Nanobody design against a Streptomyces alpha/beta hydrolase-like protein

The site on this KANL3/Tex30 alpha/beta hydrolase-like domain-containing protein from Streptomyces poses a mixed chemical problem. Nonpolar side chains lie among charged groups and exposed backbone, so a binder has to cover greasy surface while replacing the hydrogen bonds that polar atoms would otherwise make with water. All structures here are computed, and every binding effect is a prediction rather than a measurement.

Target sequence: MIAGGRSAGARVACRTAGELGAAAVLALSFPLHPPGKPEKSRADELLGAGVPTLVVQGGNDPFGRPAEFPADGAYELVEIPFGDHSFAVPKRADIGQDEAVKRITDAVARWAGMLGA

Starting nanobody: EVQLVESGGGLVKPGGSLRLSCAASGFTFSTHTMAWFRQAPGKEREFVSAIQVLGGTSYVDSVKGRFTISRDNAKNSLYLQMNSLRAEDTAVYYCAARSFLNVIPNSYQYWGQGTLVTVSS

Predicted starting complex, target first:
Amino acid sequence: MIAGGRSAGARVACRTAGELGAAAVLALSFPLHPPGKPEKSRADELLGAGVPTLVVQGGNDPFGRPAEFPADGAYELVEIPFGDHSFAVPKRADIGQDEAVKRITDAVARWAGMLGA
Amino acid sequence: EVQLVESGGGLVKPGGSLRLSCAASGFTFSTHTMAWFRQAPGKEREFVSAIQVLGGTSYVDSVKGRFTISRDNAKNSLYLQMNSLRAEDTAVYYCAARSFLNVIPNSYQYWGQGTLVTVSS
Repeated sequence: MIAGGRSAGARVACRTAGELGAAAVLALSFPLHPPGKPEKSRADELLGAGVPTLVVQGGNDPFGRPAEFPADGAYELVEIPFGDHSFAVPKRADIGQDEAVKRITDAVARWAGMLGA
Repeated sequence: EVQLVESGGGLVKPGGSLRLSCAASGFTFSTHTMAWFRQAPGKEREFVSAIQVLGGTSYVDSVKGRFTISRDNAKNSLYLQMNSLRAEDTAVYYCAARSFLNVIPNSYQYWGQGTLVTVSS
């Protein structure tokens, strides 16, 4: 069983995975910190999930860009270039909205397949 | 048996470049996060860079923009391209591996013996 959520729901999934007996966590747009307040980090919730975790994060997400995430290797991190907190991409981005969505679903499918292996 | 064998170290002048390689065997390379660490004389081993199973990369701040980590799963090989080398990059560089299922922070199960990089005039 995979626990998952987006934004606040991703935080809940990380905090509750152990009690729920989840085998893994899927975190979409993990809100690492409030916009403009990187010192109010929630990285401990992510690092404390205690099960294999995938974070899918927009490259322009004001709640935490991929480079801001801890480099400890206890979770997988996939960047969606130009994506904001809702994975919306600007109309002038190098990738379109359909491609951004495809990258999300491909990353999740690949990750989930490795868990079953 | 698991083996990680680094190569590509050597002596280079400041501003120069080196490419490190790590050949892996004895485990399923494609399901492991791979990383480079380094240890300068008299100092503790420090994280340099990692590349995750799905391709995500990370770097210690002091090497960002100068070093590029990459992997080739078909060749079971990990690489570190080091550009604009500085004296403070002098160290023994180690290849390390951790399973993507390992949830213990900062825990790498497999380590190479290291390759020496010396950056000196």

Numbering is sequential along each chain, not by an antibody scheme, and residues belong to the binder unless marked as the target's. Each mutant is compared with the baseline, the best design so far.

With L54->E and N106->R, predicted recognition of the target is far poorer. In CDR2, L54 lies against target E76, V78, R110 and M114. Glutamate keeps the backbone hydrogen bond to target E76 and forms a salt bridge with target R110, but packs only against target V78. CDR3 position 106 grazes target D72 either way. Lost nonpolar contact may outweigh the salt bridge and the contacts gained by T31, T33 and V53.

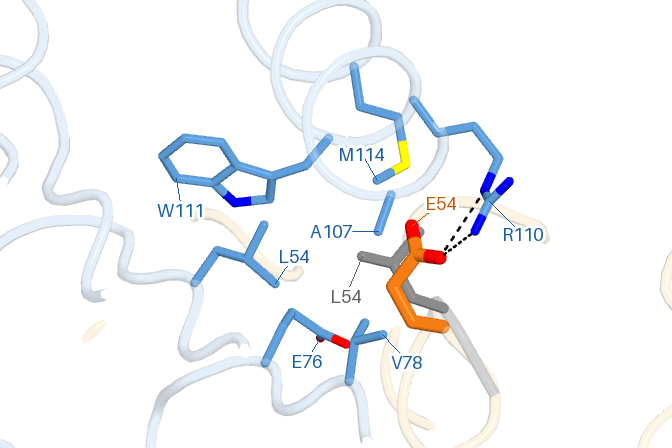
L54->E near target E76, V78, R110 and M114, with the old side chain gray, the new one orange and target residues blue. Here and below, any dashes link polar atoms that lie close in one sampled model; the description keeps to bonds found in a majority of the models.

Once G56->A and F100->W are introduced, the modeled interaction stays about the same. Alanine in CDR2 rests on target L77, which glycine only brushes. Tryptophan in CDR3 keeps phenylalanine's contacts with target M114 and L115 and adds target P52. L101 loses that proline while P105 gains target A74, suggesting that contact is mostly redistributed. Neither mutation is kept.

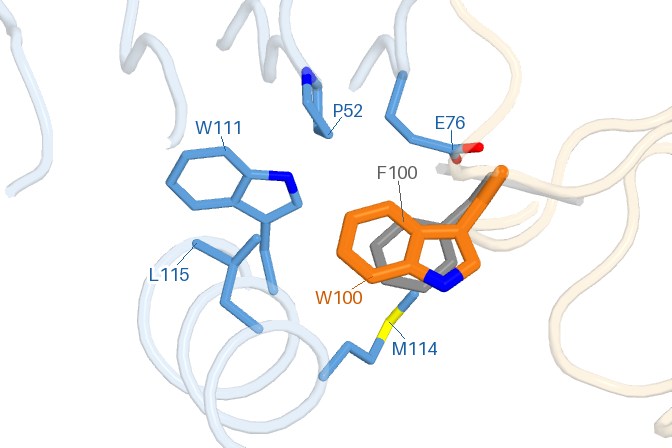
F100->W beside target P52, M114 and L115.

The mutant carrying L54->K and F100->Y is predicted to bind far worse. Both original residues touch target M114, and the replacements bring a charge and a hydroxyl toward that nonpolar patch. This may be the cost, but the mutant has no reliable pose from which to read contacts.

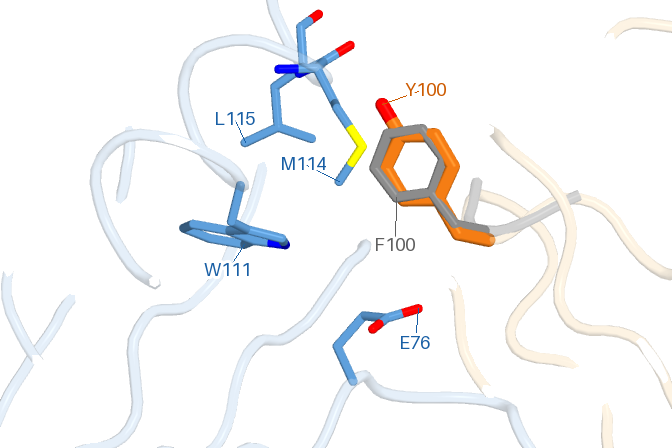
F100->Y laid onto the earlier design's pose, with target W111, M114 and L115.

Applied to the baseline, V53->N with P105->Y disfavors predicted binding. In CDR2, asparagine retains valine's contacts with target E76 and M114 and adds a hydrogen bond to that glutamate, but loses the backbone bond to target R110. In CDR3, tyrosine reaches target L47, D72 and G73, where proline only skims target A74. L101 slips off target P52. Evidently, added contacts need not make a better interface.

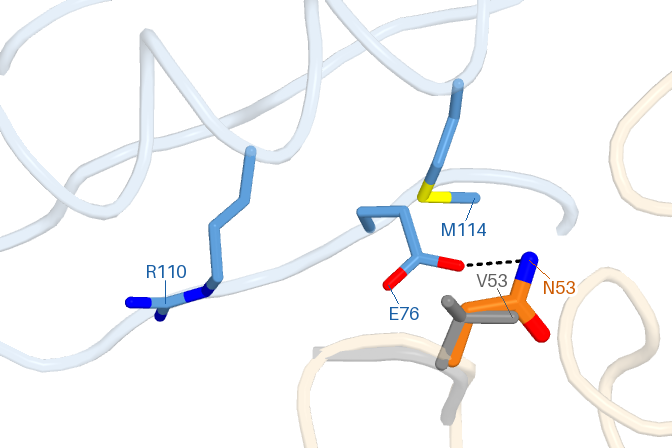
V53->N among target E76, R110 and M114.

The V53->R, N106->R mutant is expected to lose much of its affinity, and it cannot be placed with confidence. Valine fits against target M114 and beside target R110, where a long cation could be crowded or repelled. A contribution from the peripheral position 106 cannot be excluded.

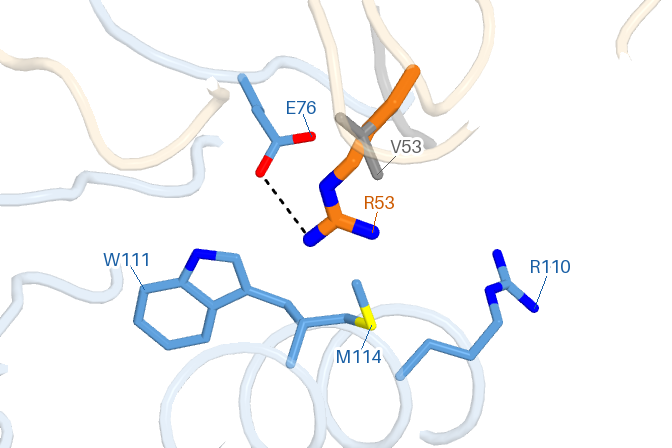
V53->R with target E76, R110, W111 and M114.

Pairing V53->K with N102->Y gives sharply reduced computed binding. N102 in CDR3 scarcely meets target A74, and the new contacts are uncertain. The parallel with arginine suggests that valine's place against target M114 suits a long, charged side chain poorly.

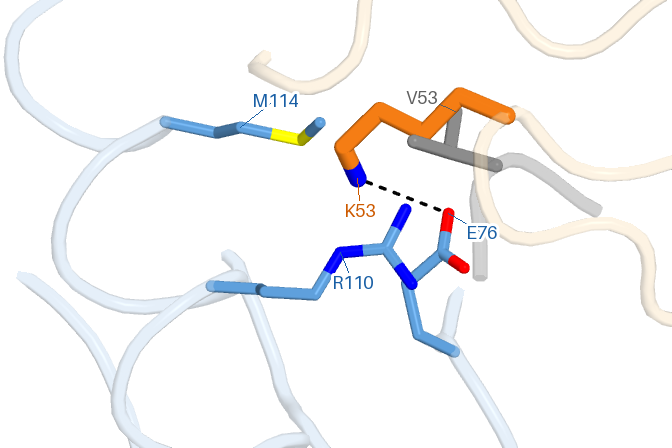
V53->K near target E76, R110 and M114.

In the Q52->N, F100->Y mutant, modeled recognition is far poorer, and no dependable pose emerges. Q52 in CDR2 hydrogen-bonds to the backbone of target Y75 and L77, a span that asparagine, one methylene shorter, may not cover. Tyrosine again replaces the phenylalanine on target M114 and L115, so either mutation could be responsible.

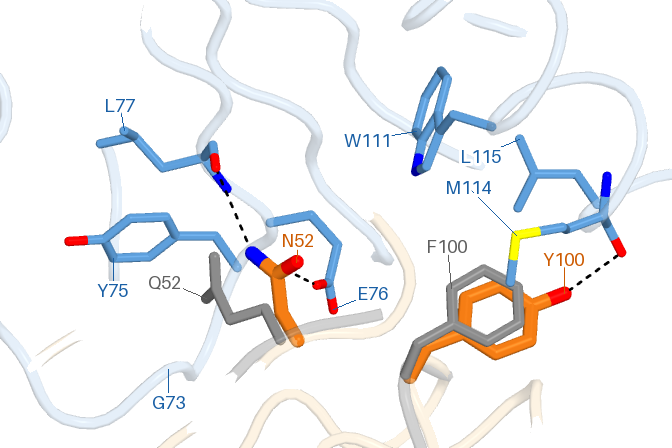
Q52->N and F100->Y with target Y75, L77, M114 and L115.

Introducing R98->Q and V103->F greatly weakens the predicted interaction. In CDR3, R98 donates a hydrogen bond to the backbone of target G73, and V103 nestles against the target loop of G50, V51 and P52. Glutamine may lack the reach and phenylalanine may be too bulky, though the modeled complex is too uncertain to tell.

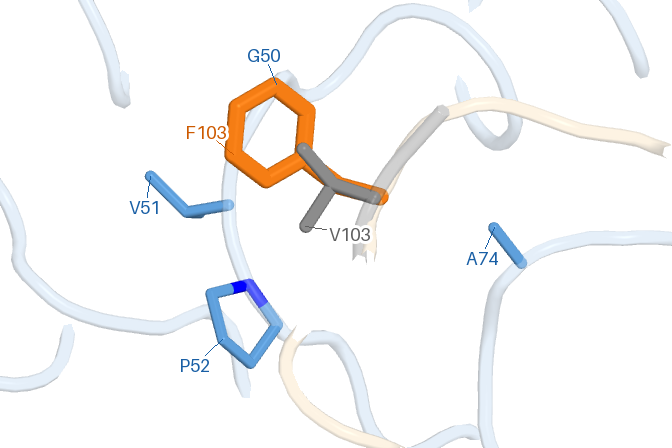
V103->F beside target G50, V51 and P52.

With R98->K and V103->T, predicted binding is about the same. Lysine preserves the bond to target G73, threonine covers the same loop as valine, and P105 gains contact with target D72. A long cationic donor and a small branched residue appear sufficient here. The starting design remains the baseline.

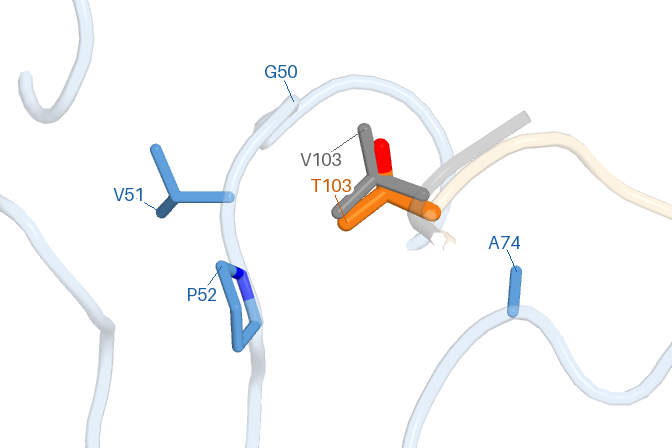
V103->T beside target G50, V51 and P52.

Together, L54->R and R98->Y strongly disfavor modeled binding, leaving no trustworthy pose. Arginine would put a positive charge where leucine meets target V78, R110 and M114, and tyrosine may be unable to reproduce the bond to target G73.

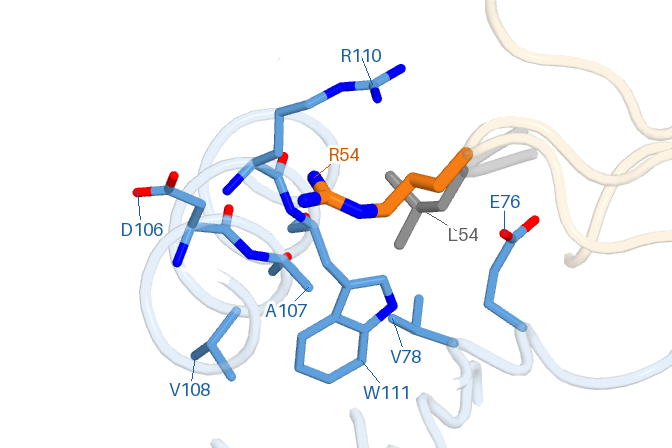
L54->R laid onto the earlier design's pose, with target V78, R110 and W111.

The T33->S, G56->Y mutant is expected to gain affinity. In CDR1, serine hydrogen-bonds to target E76, which threonine hardly reaches. Tyrosine fills space that glycine leaves empty, lying against target P66 and L77 and bonding to the proline's backbone. S58 also gains a bond to the backbone of target A71. Both mutations plausibly help by satisfying polar groups, and both enter the baseline.

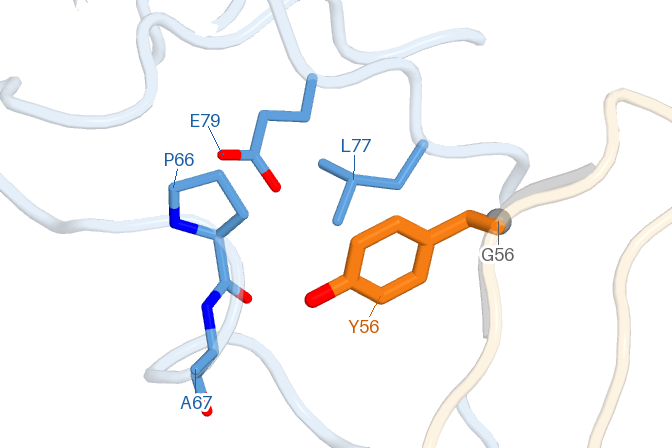
G56->Y with target P66, A67 and L77.

Combining Q52->E and V53->F yields greatly reduced computed binding. Glutamate lacks glutamine's amide donor, loses the bonds to target Y75 and L77, and sets a like charge beside target E76. Phenylalanine reaches target W111 but gives up the backbone bond to target R110. N106 gains a backbone bond to target D72, while S58 loses its bond to target A71. Repulsion and lost hydrogen bonds are likely contributors.

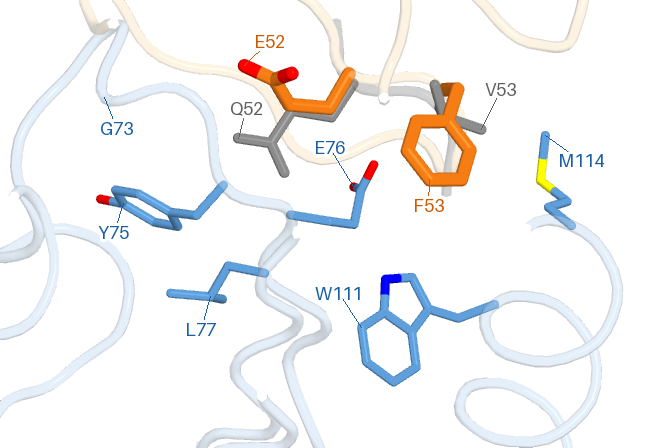
Q52->E and V53->F with target Y75, E76, L77 and W111.

With N102->R and N106->D, predicted recognition is better, and both mutations are carried forward. The asparagines only graze target A74 and D72, and neither replacement touches the target steadily, so direct contacts do not explain the gain. The effect may pass through CDR3 conformation, since R98 picks up a salt bridge with target D72 and re-forms its bond to target G73.

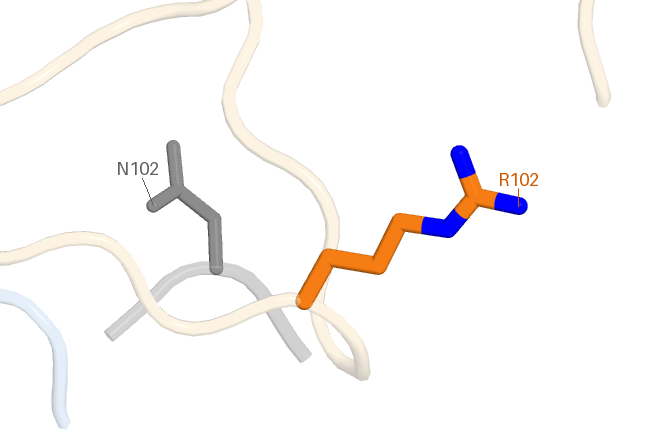
N102->R, with no target residue close enough to draw.

Once S58->T and F100->P are introduced, the modeled interaction weakens. Threonine in CDR2 keeps serine's hydrogen bond and packing at target A71. Proline retains target E76 but abandons target W111, M114 and L115, which makes loss of the aromatic ring the likelier cause.

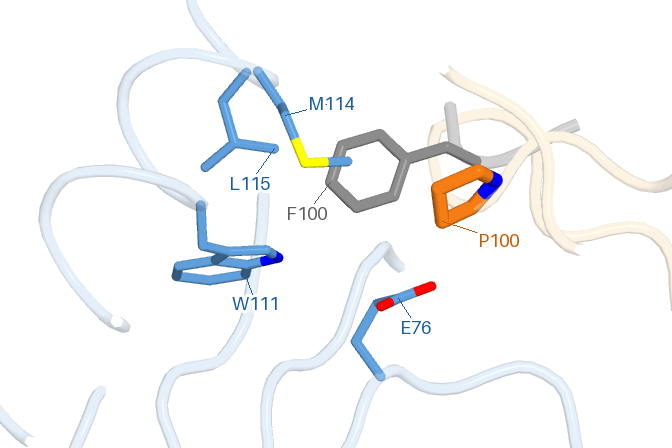
F100->P with target E76, W111, M114 and L115.

The L54->V, R98->F mutant is predicted to bind far worse, and its placement is unresolved. Valine may fall short of leucine's contacts with target V78 and W111. Phenylalanine can supply neither arginine's salt bridge to target D72 nor its hydrogen bond to target G73.

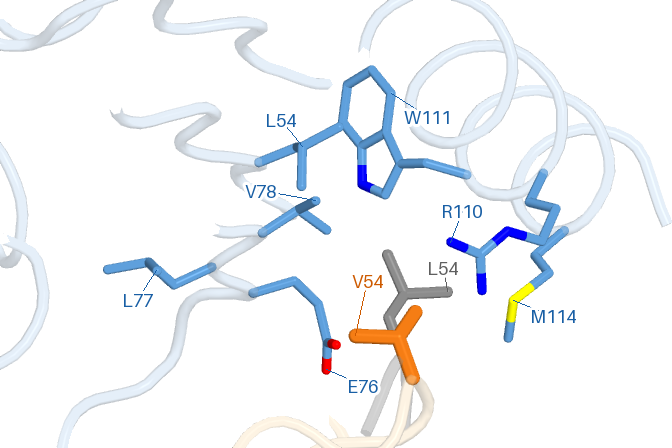
L54->V laid onto the earlier design's pose, with target E76, V78 and W111.

Applied to the baseline, Y56->D with V103->I strongly disfavors predicted binding. Aspartate still touches target L77 but loses both the packing and the hydrogen bond at target P66. Framework F47 and S58 lose interactions with target A71, and R98 leaves target A74. Isoleucine keeps valine's loop contacts and L101 gains target P52, so suspicion falls mainly on position 56.

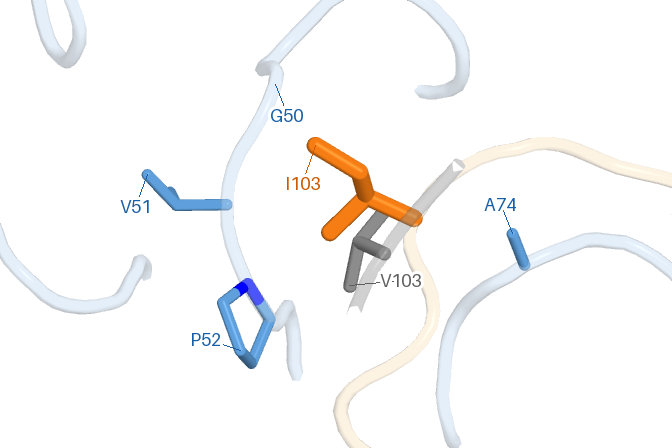
V103->I beside target G50, V51 and P52.

The L54->F, I104->G mutant is expected to gain affinity, and it becomes the baseline. Phenylalanine gives up leucine's backbone bond to target E76, but keeps the packing on target E76, V78 and W111 and adds target L54 and R110. The ring seems to fill this space between strand and helix more fully. I104 has no stable contact and glycine only brushes target A74, though it may let CDR3 relax. R98 moves its salt bridge from target D72 to target E76 and bonds to the backbone of target Y75. T31 gains target M114, while Y108 loses a bond to target D72. Neither mutation can be credited alone.

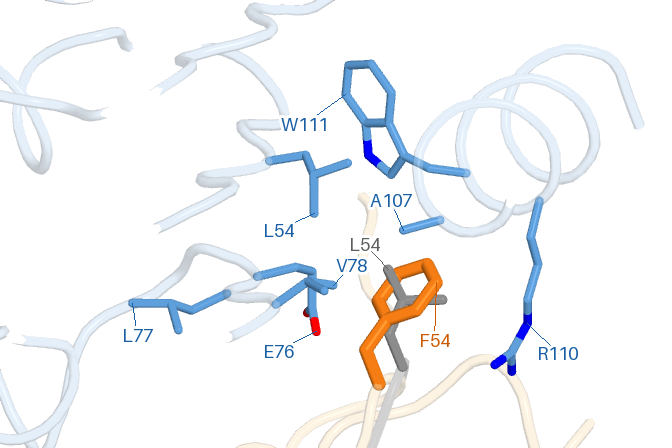
Binder L54->F among target L54, V78, R110 and W111.

The best design carries T33->S, L54->F, G56->Y, N102->R, I104->G and N106->D. It is predicted to bind far better than the start, with a confidently modeled interface.

Final sequence: EVQLVESGGGLVKPGGSLRLSCAASGFTFSTHSMAWFRQAPGKEREFVSAIQVFGYTSYVDSVKGRFTISRDNAKNSLYLQMNSLRAEDTAVYYCAARSFLRVGPDSYQYWGQGTLVTVSS

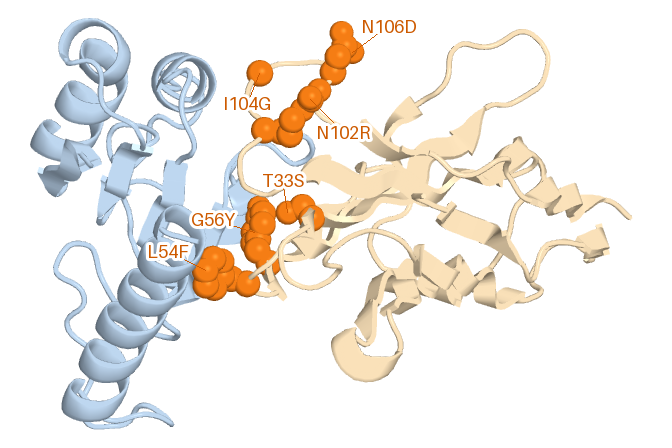
The final complex, with the target pale blue, the binder pale orange and side chains that differ from the start as orange spheres.

The predictions favor a polar center flanked by nonpolar packing. At the center, target E76 and the nearby backbone are served by hydrogen-bond donors: a small hydroxyl at 33, glutamine at 52 and a long cation at 98. Around them, the favored design has phenylalanine at 54 against target V78 and W111, tyrosine at 56 on target P66 and L77, and a nonpolar aromatic at 100 over target M114 and L115. Compact branched residues suit 53 and 103, while F47 and S58 hold target A71. CDR3 positions 102, 104 and 106 appear worth varying despite little direct contact.

Because the mutations come in pairs, each single-position preference is an inference. Within that limit, the predictions argue against charge at 52, 53, 54 or 56, against removing the cation at 98 or the ring at 100, and against trading established nonpolar packing for a salt bridge.